The target is an SCP domain-containing protein from Mesangiospermae, possibly a single domain of it.

Target sequence: MDTSLLIRYQRDKKSCQFADMSSTKYGMNQLWASGIPVTPQAAVESWVEKKKYYNNVNNTCAPHHNCGVYKQVVWRNSTEVGCAQAKCSKDHVTLIICLYYPPGNVIGQKPY

Starting minibinder: MIETYQLYVRRRDPRDPDSPPRWRPQGSVAFDLDAPGGDRRQEHLERIRAIARAHFGVRDEDIRLERL

The two are predicted to dock like this:
């Protein structure tokens, strides 16, 4: 894991803003937790739970679910990951962001 | 009990200003309804909607929260 990615992203997110997905070269998962404490580990675990909705044979996701967060976590070609946590005391929200490199969820490809 | 939602925001791609606005997934949202003295569901959702409106510069109609 490249901790320099984690440190850079933490510095950029001190203002507790949503990440702009269109401006990054990384795959990204984020979680906004309102009124509860959350760690990067817990956020990753919550994304992995979407596995129960994912069908790898067809590369499909159950209706009304989003399997992209799970596929990014397990994406074979994504060899680096860095996560950061920011607390938004003004809004009582905790933001968890994890960046993946190379990015996953490439159209037409499966994570494994 | 923790409820989770998928957040979507409808916005133009800043790299392609000629494209129409599209719904884009922006992450997930979680909160606990069982916390003592805690907020109700709508209070948590409104807090997240307000943050999203301010950050993305969009109207409330451009924000969707779908329960997971």
């Amino acid at each position: 894991m490249d901790t320099s990615l984690l440190i850079r992203y933490q510095r950029d997110k001190k203002s507790c803003q949503f990440a702009d997905m269109s401006s990054t070269k990384y795959g990204m998962n984020q979680l906004w937790a309102s009124g509860i404490p959350v760690t990067p580990q817990a956020a990753v675990e919550s994304w992995v739970e979407k596995k129960k909705y994912y069908n790898n044979v067809n590369n499909t996701c159950a209706p009304h679910h989003n399997c992209g967060v799970y596929k990014q976590v397990v994406w074979r070609n994504s060899t680096e990951v860095g996560c950061a946590q920011a607390k938004c005391s003004k809004d009582h929200v905790t933001l968890i962001i994890c960046l993946y490199y190379p990015p996953g969820n490439v159209i037409g490809q499966k994570p494994y | 009990m923790i409820e989770t939602y998928q957040l979507y925001v409808r916005r133009r791609d800043p790299r392609d200003p000629d494209s129409p606005p599209r719904w884009r997934p922006q992450g997930s949202v979680a909160f606990d309804l069982d916390a003592p003295g805690g907020d109700r569901r709508q209070e948590h959702l409104e807090r997240i909607r307000a943050i999203a409106r301010a950050h993305f510069g969009v109207r409330d109609e451009d924000i969707r929260l779908e329960r997971l």

Every structure and binding outcome here comes from computation, with no experimental measurement behind it.

Problem: The starting design is our incumbent, the best so far. What does D32Y+H55S do to it?

Solution: Predicted binding is essentially unchanged, so the incumbent stays. On the second strand, Y32 rests against the target's I36 as aspartate did. In the helix, S55 keeps histidine's contacts with the target's Q17 and F18, including a hydrogen bond to the F18 backbone. A small hydroxyl seems able to do the ring's job.

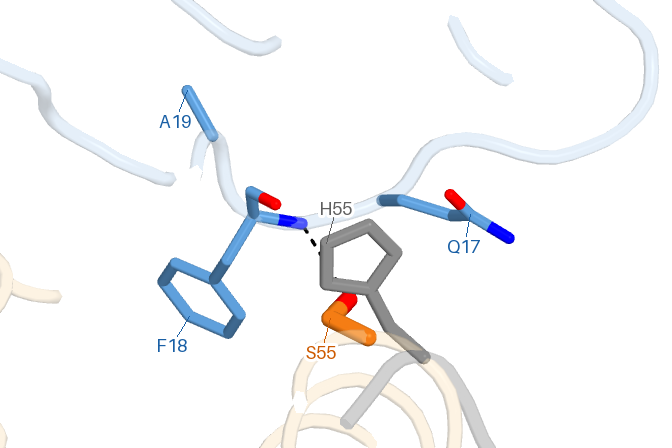
H55S beside the target's Q17, F18 and A19, with the old side chain gray, the new one orange and target residues blue. These views use one predicted model apiece and draw its polar contacts as dashes; a bond that most other predictions lack is treated as absent in the text.

Problem: How does P14F+I48R fare?

Solution: Predicted binding is reduced, and the model finds no reliable placement for the binder. Loop residue P14 only grazed the target's S22, and helix residue I48 its W32, S34 and V93. Losing proline's rigidity or putting a charge near greasy side chains could be responsible.

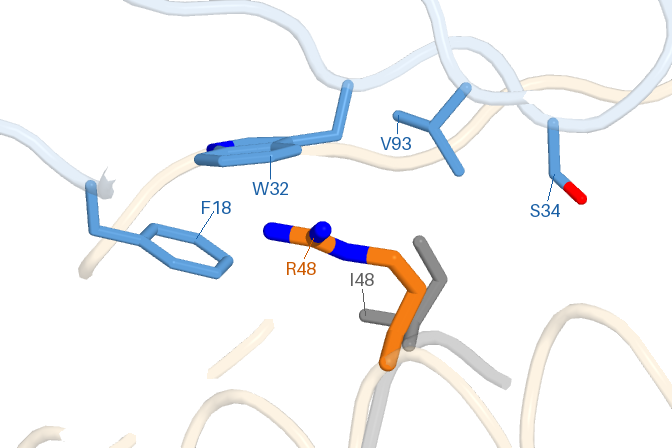
I48R, overlaid on the incumbent's pose, with the target's F18, W32, S34 and V93.

Problem: What comes of I2V+R15K?

Solution: The design is about as likely to bind as the incumbent, by the model, and is not kept. The shorter V2, on the first strand, nearly loses touch with the target's I36. Loop residue K15 preserves arginine's hydrogen bond to the backbone of the target's S22.

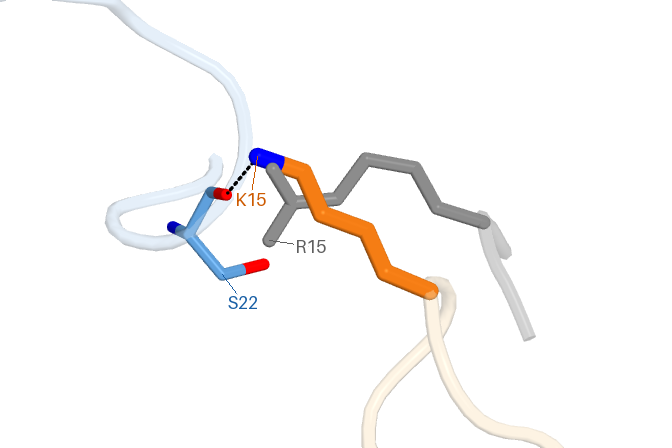
R15K next to the target's S22.

Problem: Both mutations in L7W+D32L fall on strands. What is their effect?

Solution: This is a poorer predicted binder, with no dependable docked structure. L7 lay against the target's F18, and D32 against its I36. Since position 32 accepted tyrosine earlier, suspicion leans toward tryptophan crowding the space beside F18.

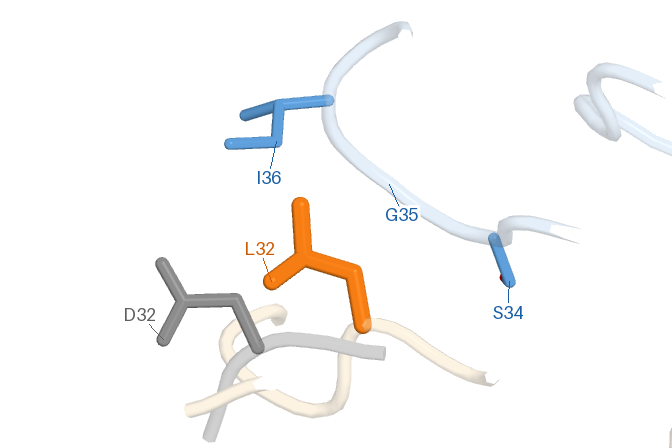
D32L with the target's S34, G35 and I36.

Problem: And L7W+S28R?

Solution: Predicted binding is weaker, and the binder's position is uncertain. Besides L7's contact with the target's F18, this disturbs S28, whose backbone hydrogen-bonds to the target's Q30 and W32, pairing strand with strand. Arginine could make those bonds too, so any harm from it would presumably come from bulk or charge.

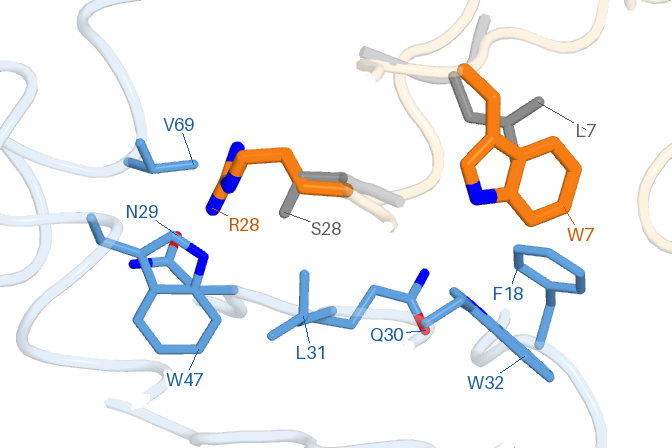
L7W+S28R, overlaid on the incumbent's pose, with the target's F18, N29, Q30, L31, W32, W47 and V69.

Problem: What happens with S28A+I48N?

Solution: The pair is predicted to impair binding and yields no trustworthy complex. Alanine removes a hydroxyl from the pairing strand, while asparagine puts a polar amide near the target's W32 and V93. Both polar replacements of I48 have accompanied losses, hinting that it should stay hydrophobic.

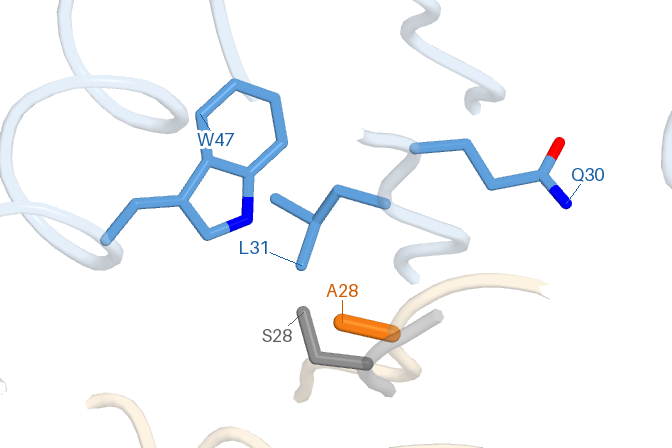
S28A with the target's Q30, L31 and W47.

Problem: Where does Q26H+R47G land?

Solution: It is less likely to bind, by the model, which cannot dock it with confidence. Q26 used its backbone to bond to the target's Q30. R47 hydrogen-bonded to the target's S34 and D91 backbone and leaned on V93. Glycine discards that side chain and may also loosen the helix.

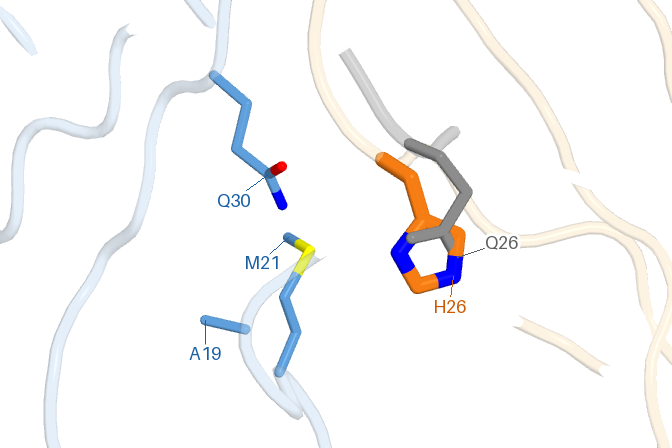
Q26H with the target's A19, M21 and Q30.

Problem: What about L7W+I51N?

Solution: Predicted binding is reduced, with no convincing arrangement of the two chains. Helix residue I51 sat among the target's F18, W32, D91 and V93, a largely greasy patch where an amide probably lacks good partners. L7W has now appeared in three losing designs, though never alone.

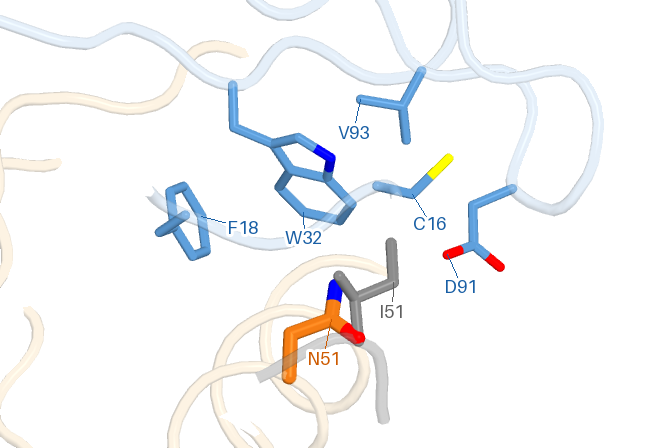
I51N among the target's C16, F18, W32, D91 and V93.

Problem: How does L7K+A52G compare with the incumbent?

Solution: It is a poorer predicted binder, and its binding mode is unresolved. L7 touched the target's F18, and A52 brushed the same ring. Lysine brings charge to a hydrophobic contact and glycine tends to destabilize helices, so either could be at fault.

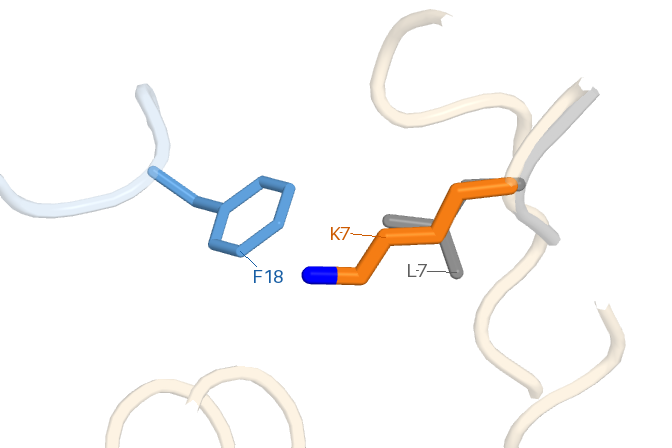
L7K, overlaid on the incumbent's pose, with the target's F18.

Problem: Q6D+D13S changes the first strand and the loop after it. What follows?

Solution: Predicted binding is much stronger, and this design becomes the incumbent. Q6 hardly reached the target's N66, whereas D6 hydrogen-bonds to its backbone and forms a salt bridge with the target's K50. Position 13 makes no lasting contact before or after, so the new charge pair is the likelier cause. Elsewhere, the binder's S28 gains a hydrogen bond to the target's W47.

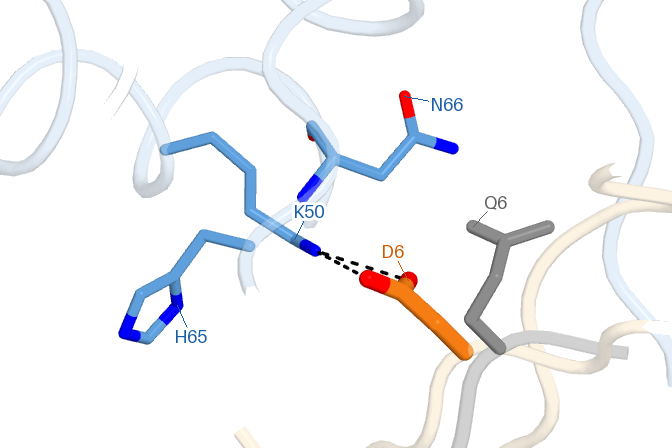
Q6D with the target's K50, H65 and N66.

Problem: What does Y8W+H55S do on this background?

Solution: Predicted binding is improved, and both mutations carry forward. On the first strand, Y8 only skimmed the target's H65 and N66, but the broader W8 settles against N66. S55 gives up the target's Q17 while holding on to F18 and its backbone. Because H55S was part of a neutral pair earlier, tryptophan's extra surface plausibly supplies the gain.

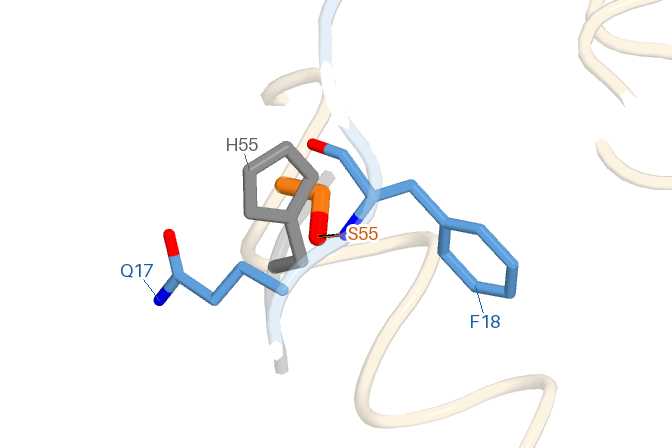
H55S beside the target's Q17 and F18.

Problem: What is the result of L7V+F56I?

Solution: Predicted binding is weaker. Both smaller side chains still reach the target's F18, but helix position 56 loses its D20. The salt bridge from binder R47 to target D91 also goes, although the binder gains contacts with the target's S34. Trimming two neighbors of F18 may loosen the fit around it.

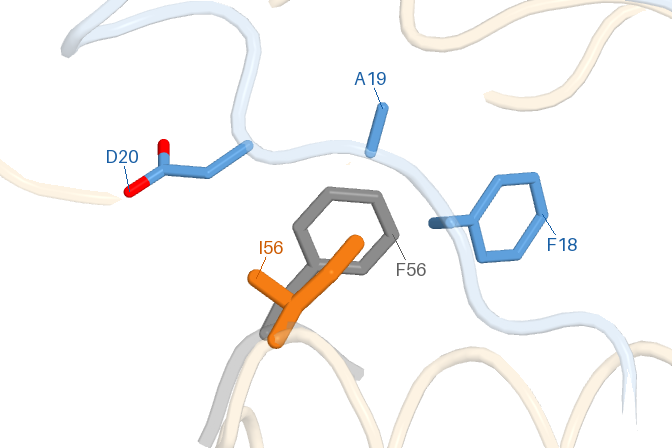
F56I with the target's F18, A19 and D20.

Problem: How does the model judge D6W+P14T?

Solution: The design is far less likely to bind, by the model. W6 lies against the target's N66 and V69 but cannot form the salt bridge to K50. T14 loses proline's contact with the target's S22, and the binder's W8 and P25 come away from N66. Added bulk seems a poor substitute for the charge pair.

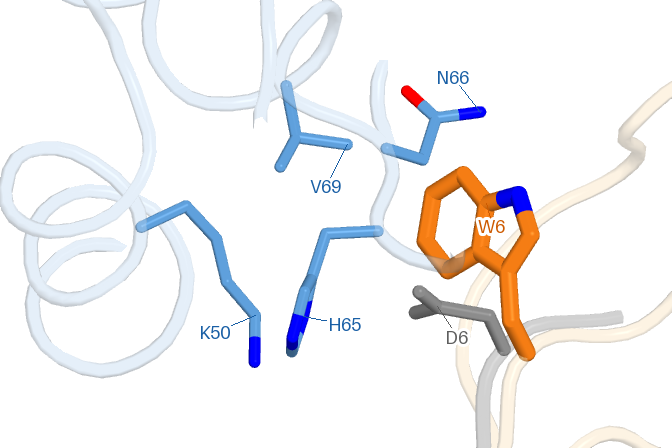
D6W with the target's K50, H65, N66 and V69.

Problem: What does L7V+S55A bring?

Solution: These mutations are predicted to impair binding. V7 still meets the target's F18, but A55 scarcely does, and it has no hydroxyl to bond with that residue's backbone. The missing bond is a reasonable explanation, although L7V was also in an earlier losing pair.

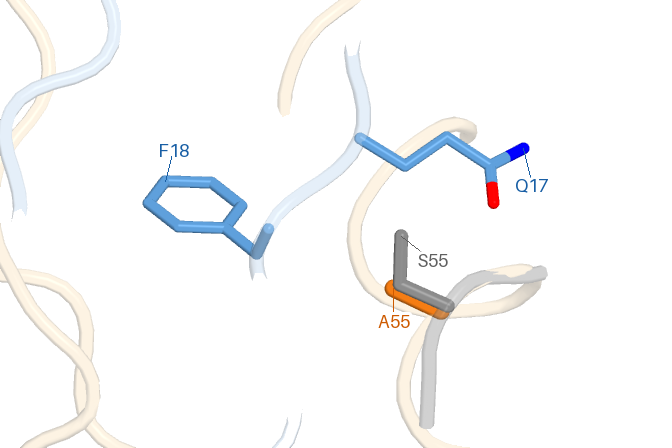
S55A beside the target's Q17 and F18.

Problem: What happens under Q26M+A52Y?

Solution: Predicted binding is sharply reduced. M26 touches the target's M28 and retains backbone bonding to Q30, while Y52 reaches past the target's F18 to hydrogen-bond with Q30. But the binder shifts, parting its L7 from F18 and its R11 from the target's D20 and S22. The large ring may pry the established interface apart.

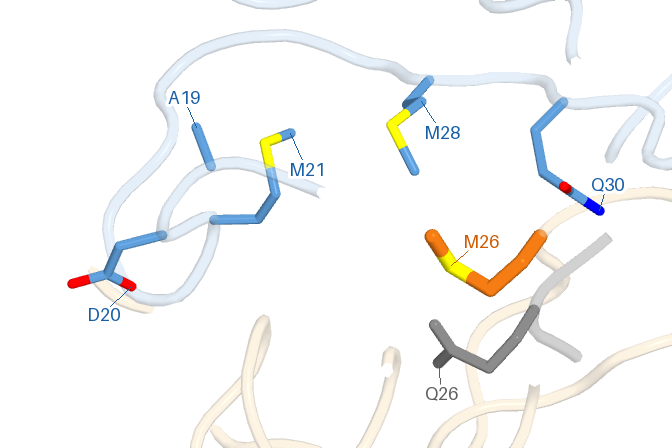
Q26M with the target's A19, D20, M21, M28 and Q30.

Problem: How does D6N+A52V turn out?

Solution: It is a much poorer predicted binder. V52 touches the target's F18 as alanine did. N6, similar to aspartate in shape but neutral, loses the salt bridge to the target's K50 and only brushes H64, H65 and N66. Both replacements of D6 accompany large losses, suggesting that its charge matters, though valine may contribute here.

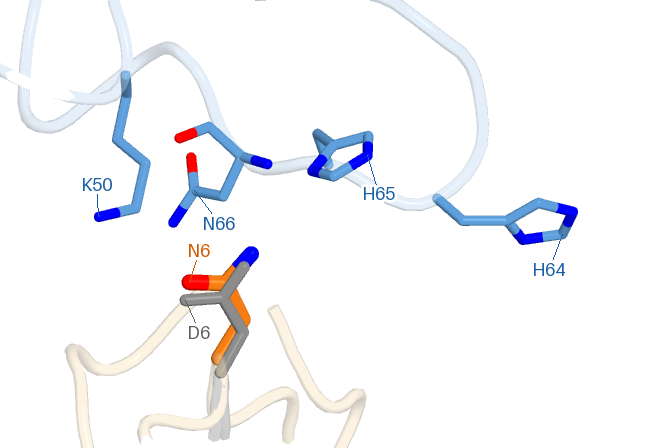
D6N with the target's K50, H64, H65 and N66.

Problem: I51V+E66T alters the helix and the third strand. With what effect?

Solution: The pair is predicted to improve binding and gives us a new incumbent. V51 keeps isoleucine's contacts with the target's F18 and W32, and T66, like glutamate, merely grazes the target's H64. The binder's W8 picks up the target's H65, but the mutated residues' own contacts do not explain the gain.

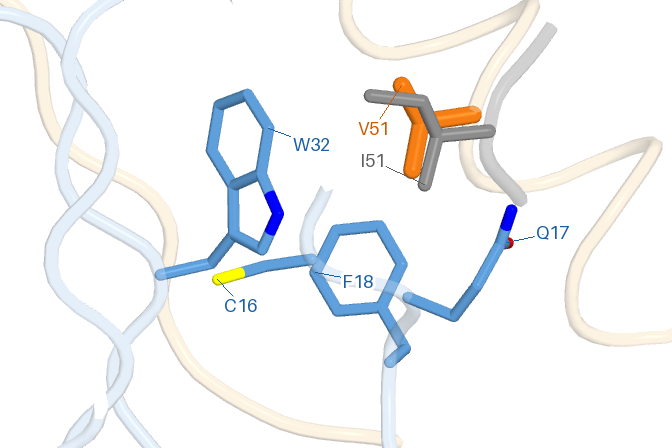
I51V with the target's C16, Q17, F18 and W32.

Problem: What does S28L+L68V do?

Solution: Predicted binding is stronger, so both mutations are kept. L28 preserves the backbone pairing with the target's Q30 and W32, while its side chain trades L31 for S46 and W47 on a target helix. Terminal V68 stays against the target's K50, and the binder's T66 gains a hydrogen bond to the target's H64 backbone. Leucine covering the tryptophan is a plausible source of the gain, though it is not tested alone.

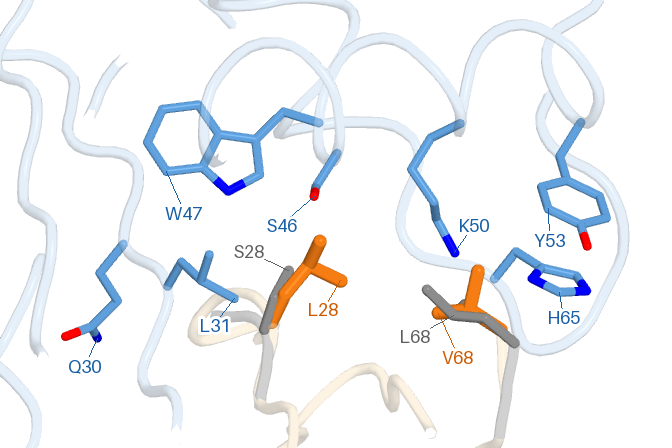
S28L+L68V with the target's Q30, L31, S46, W47, K50, Y53 and H65.

Problem: A52F+F56V changes two helix positions a turn apart. How does it fare?

Solution: Predicted binding is reduced. A52 and F56 both touched the target's F18. Now F52 meets the target's W32 instead, V56 makes no persistent contact, and the binder's L7 loses F18 too. Relocating the aromatic ring apparently dismantles the cluster around F18.

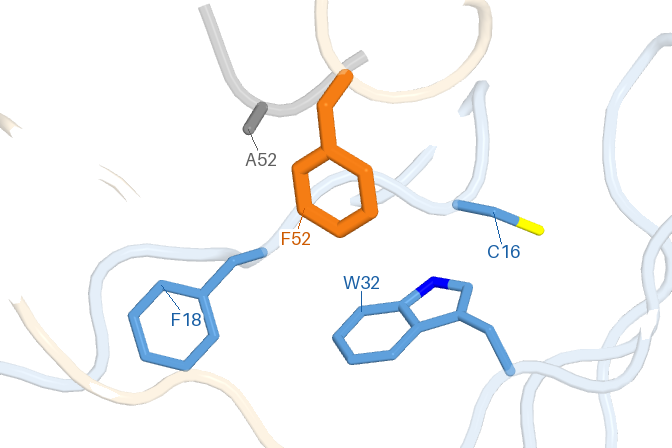
A52F with the target's C16, F18 and W32.

The best design overall is therefore the one reached with S28L+L68V, which also carries Q6D+D13S, Y8W+H55S and I51V+E66T. Its predicted binding is far stronger than the starting design's, and its interface is modelled with confidence.

Final sequence: MIETYDLWVRRRSPRDPDSPPRWRPQGLVAFDLDAPGGDRRQEHLERIRAVARASFGVRDEDIRLTRV

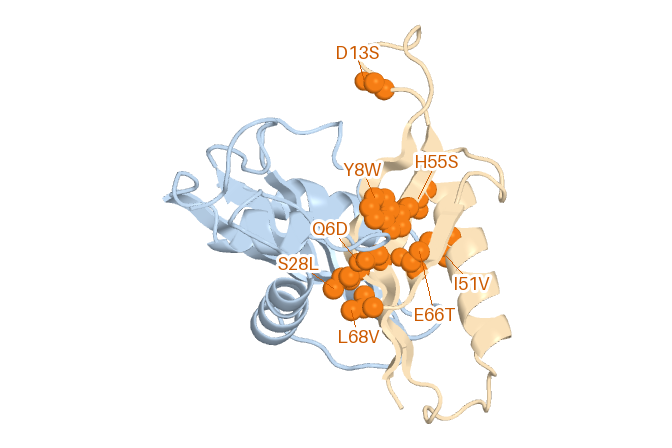
The whole final complex, with the target pale blue, the binder pale orange and side chains that differ from the start as orange spheres.

The predictions favor a binder whose second strand pairs, through positions 26, 28 and 30, with the backbone of the target's Q30, W32 and S34. Around the target's F18 and W32 they favor a snug hydrophobic cluster of L7, V29, I48, V51, A52 and F56, with a hydrogen-bonding side chain such as serine at 55 for the F18 backbone.

The clearest preference is for aspartate at binder position 6, facing the target's K50. Binder R11 and R47 add salt bridges to the target's D20 and D91. The favored designs also place tryptophan at 8 against the target's H65 and N66, and leucine at 28 against its W47.

The predictions argue against removing the charge at 6, replacing L7 or A52, shrinking F56, putting polar residues at 48 or 51, and stripping the polar groups from 47 or 55. Since every mutation came with a partner, these single-position lessons remain inferences.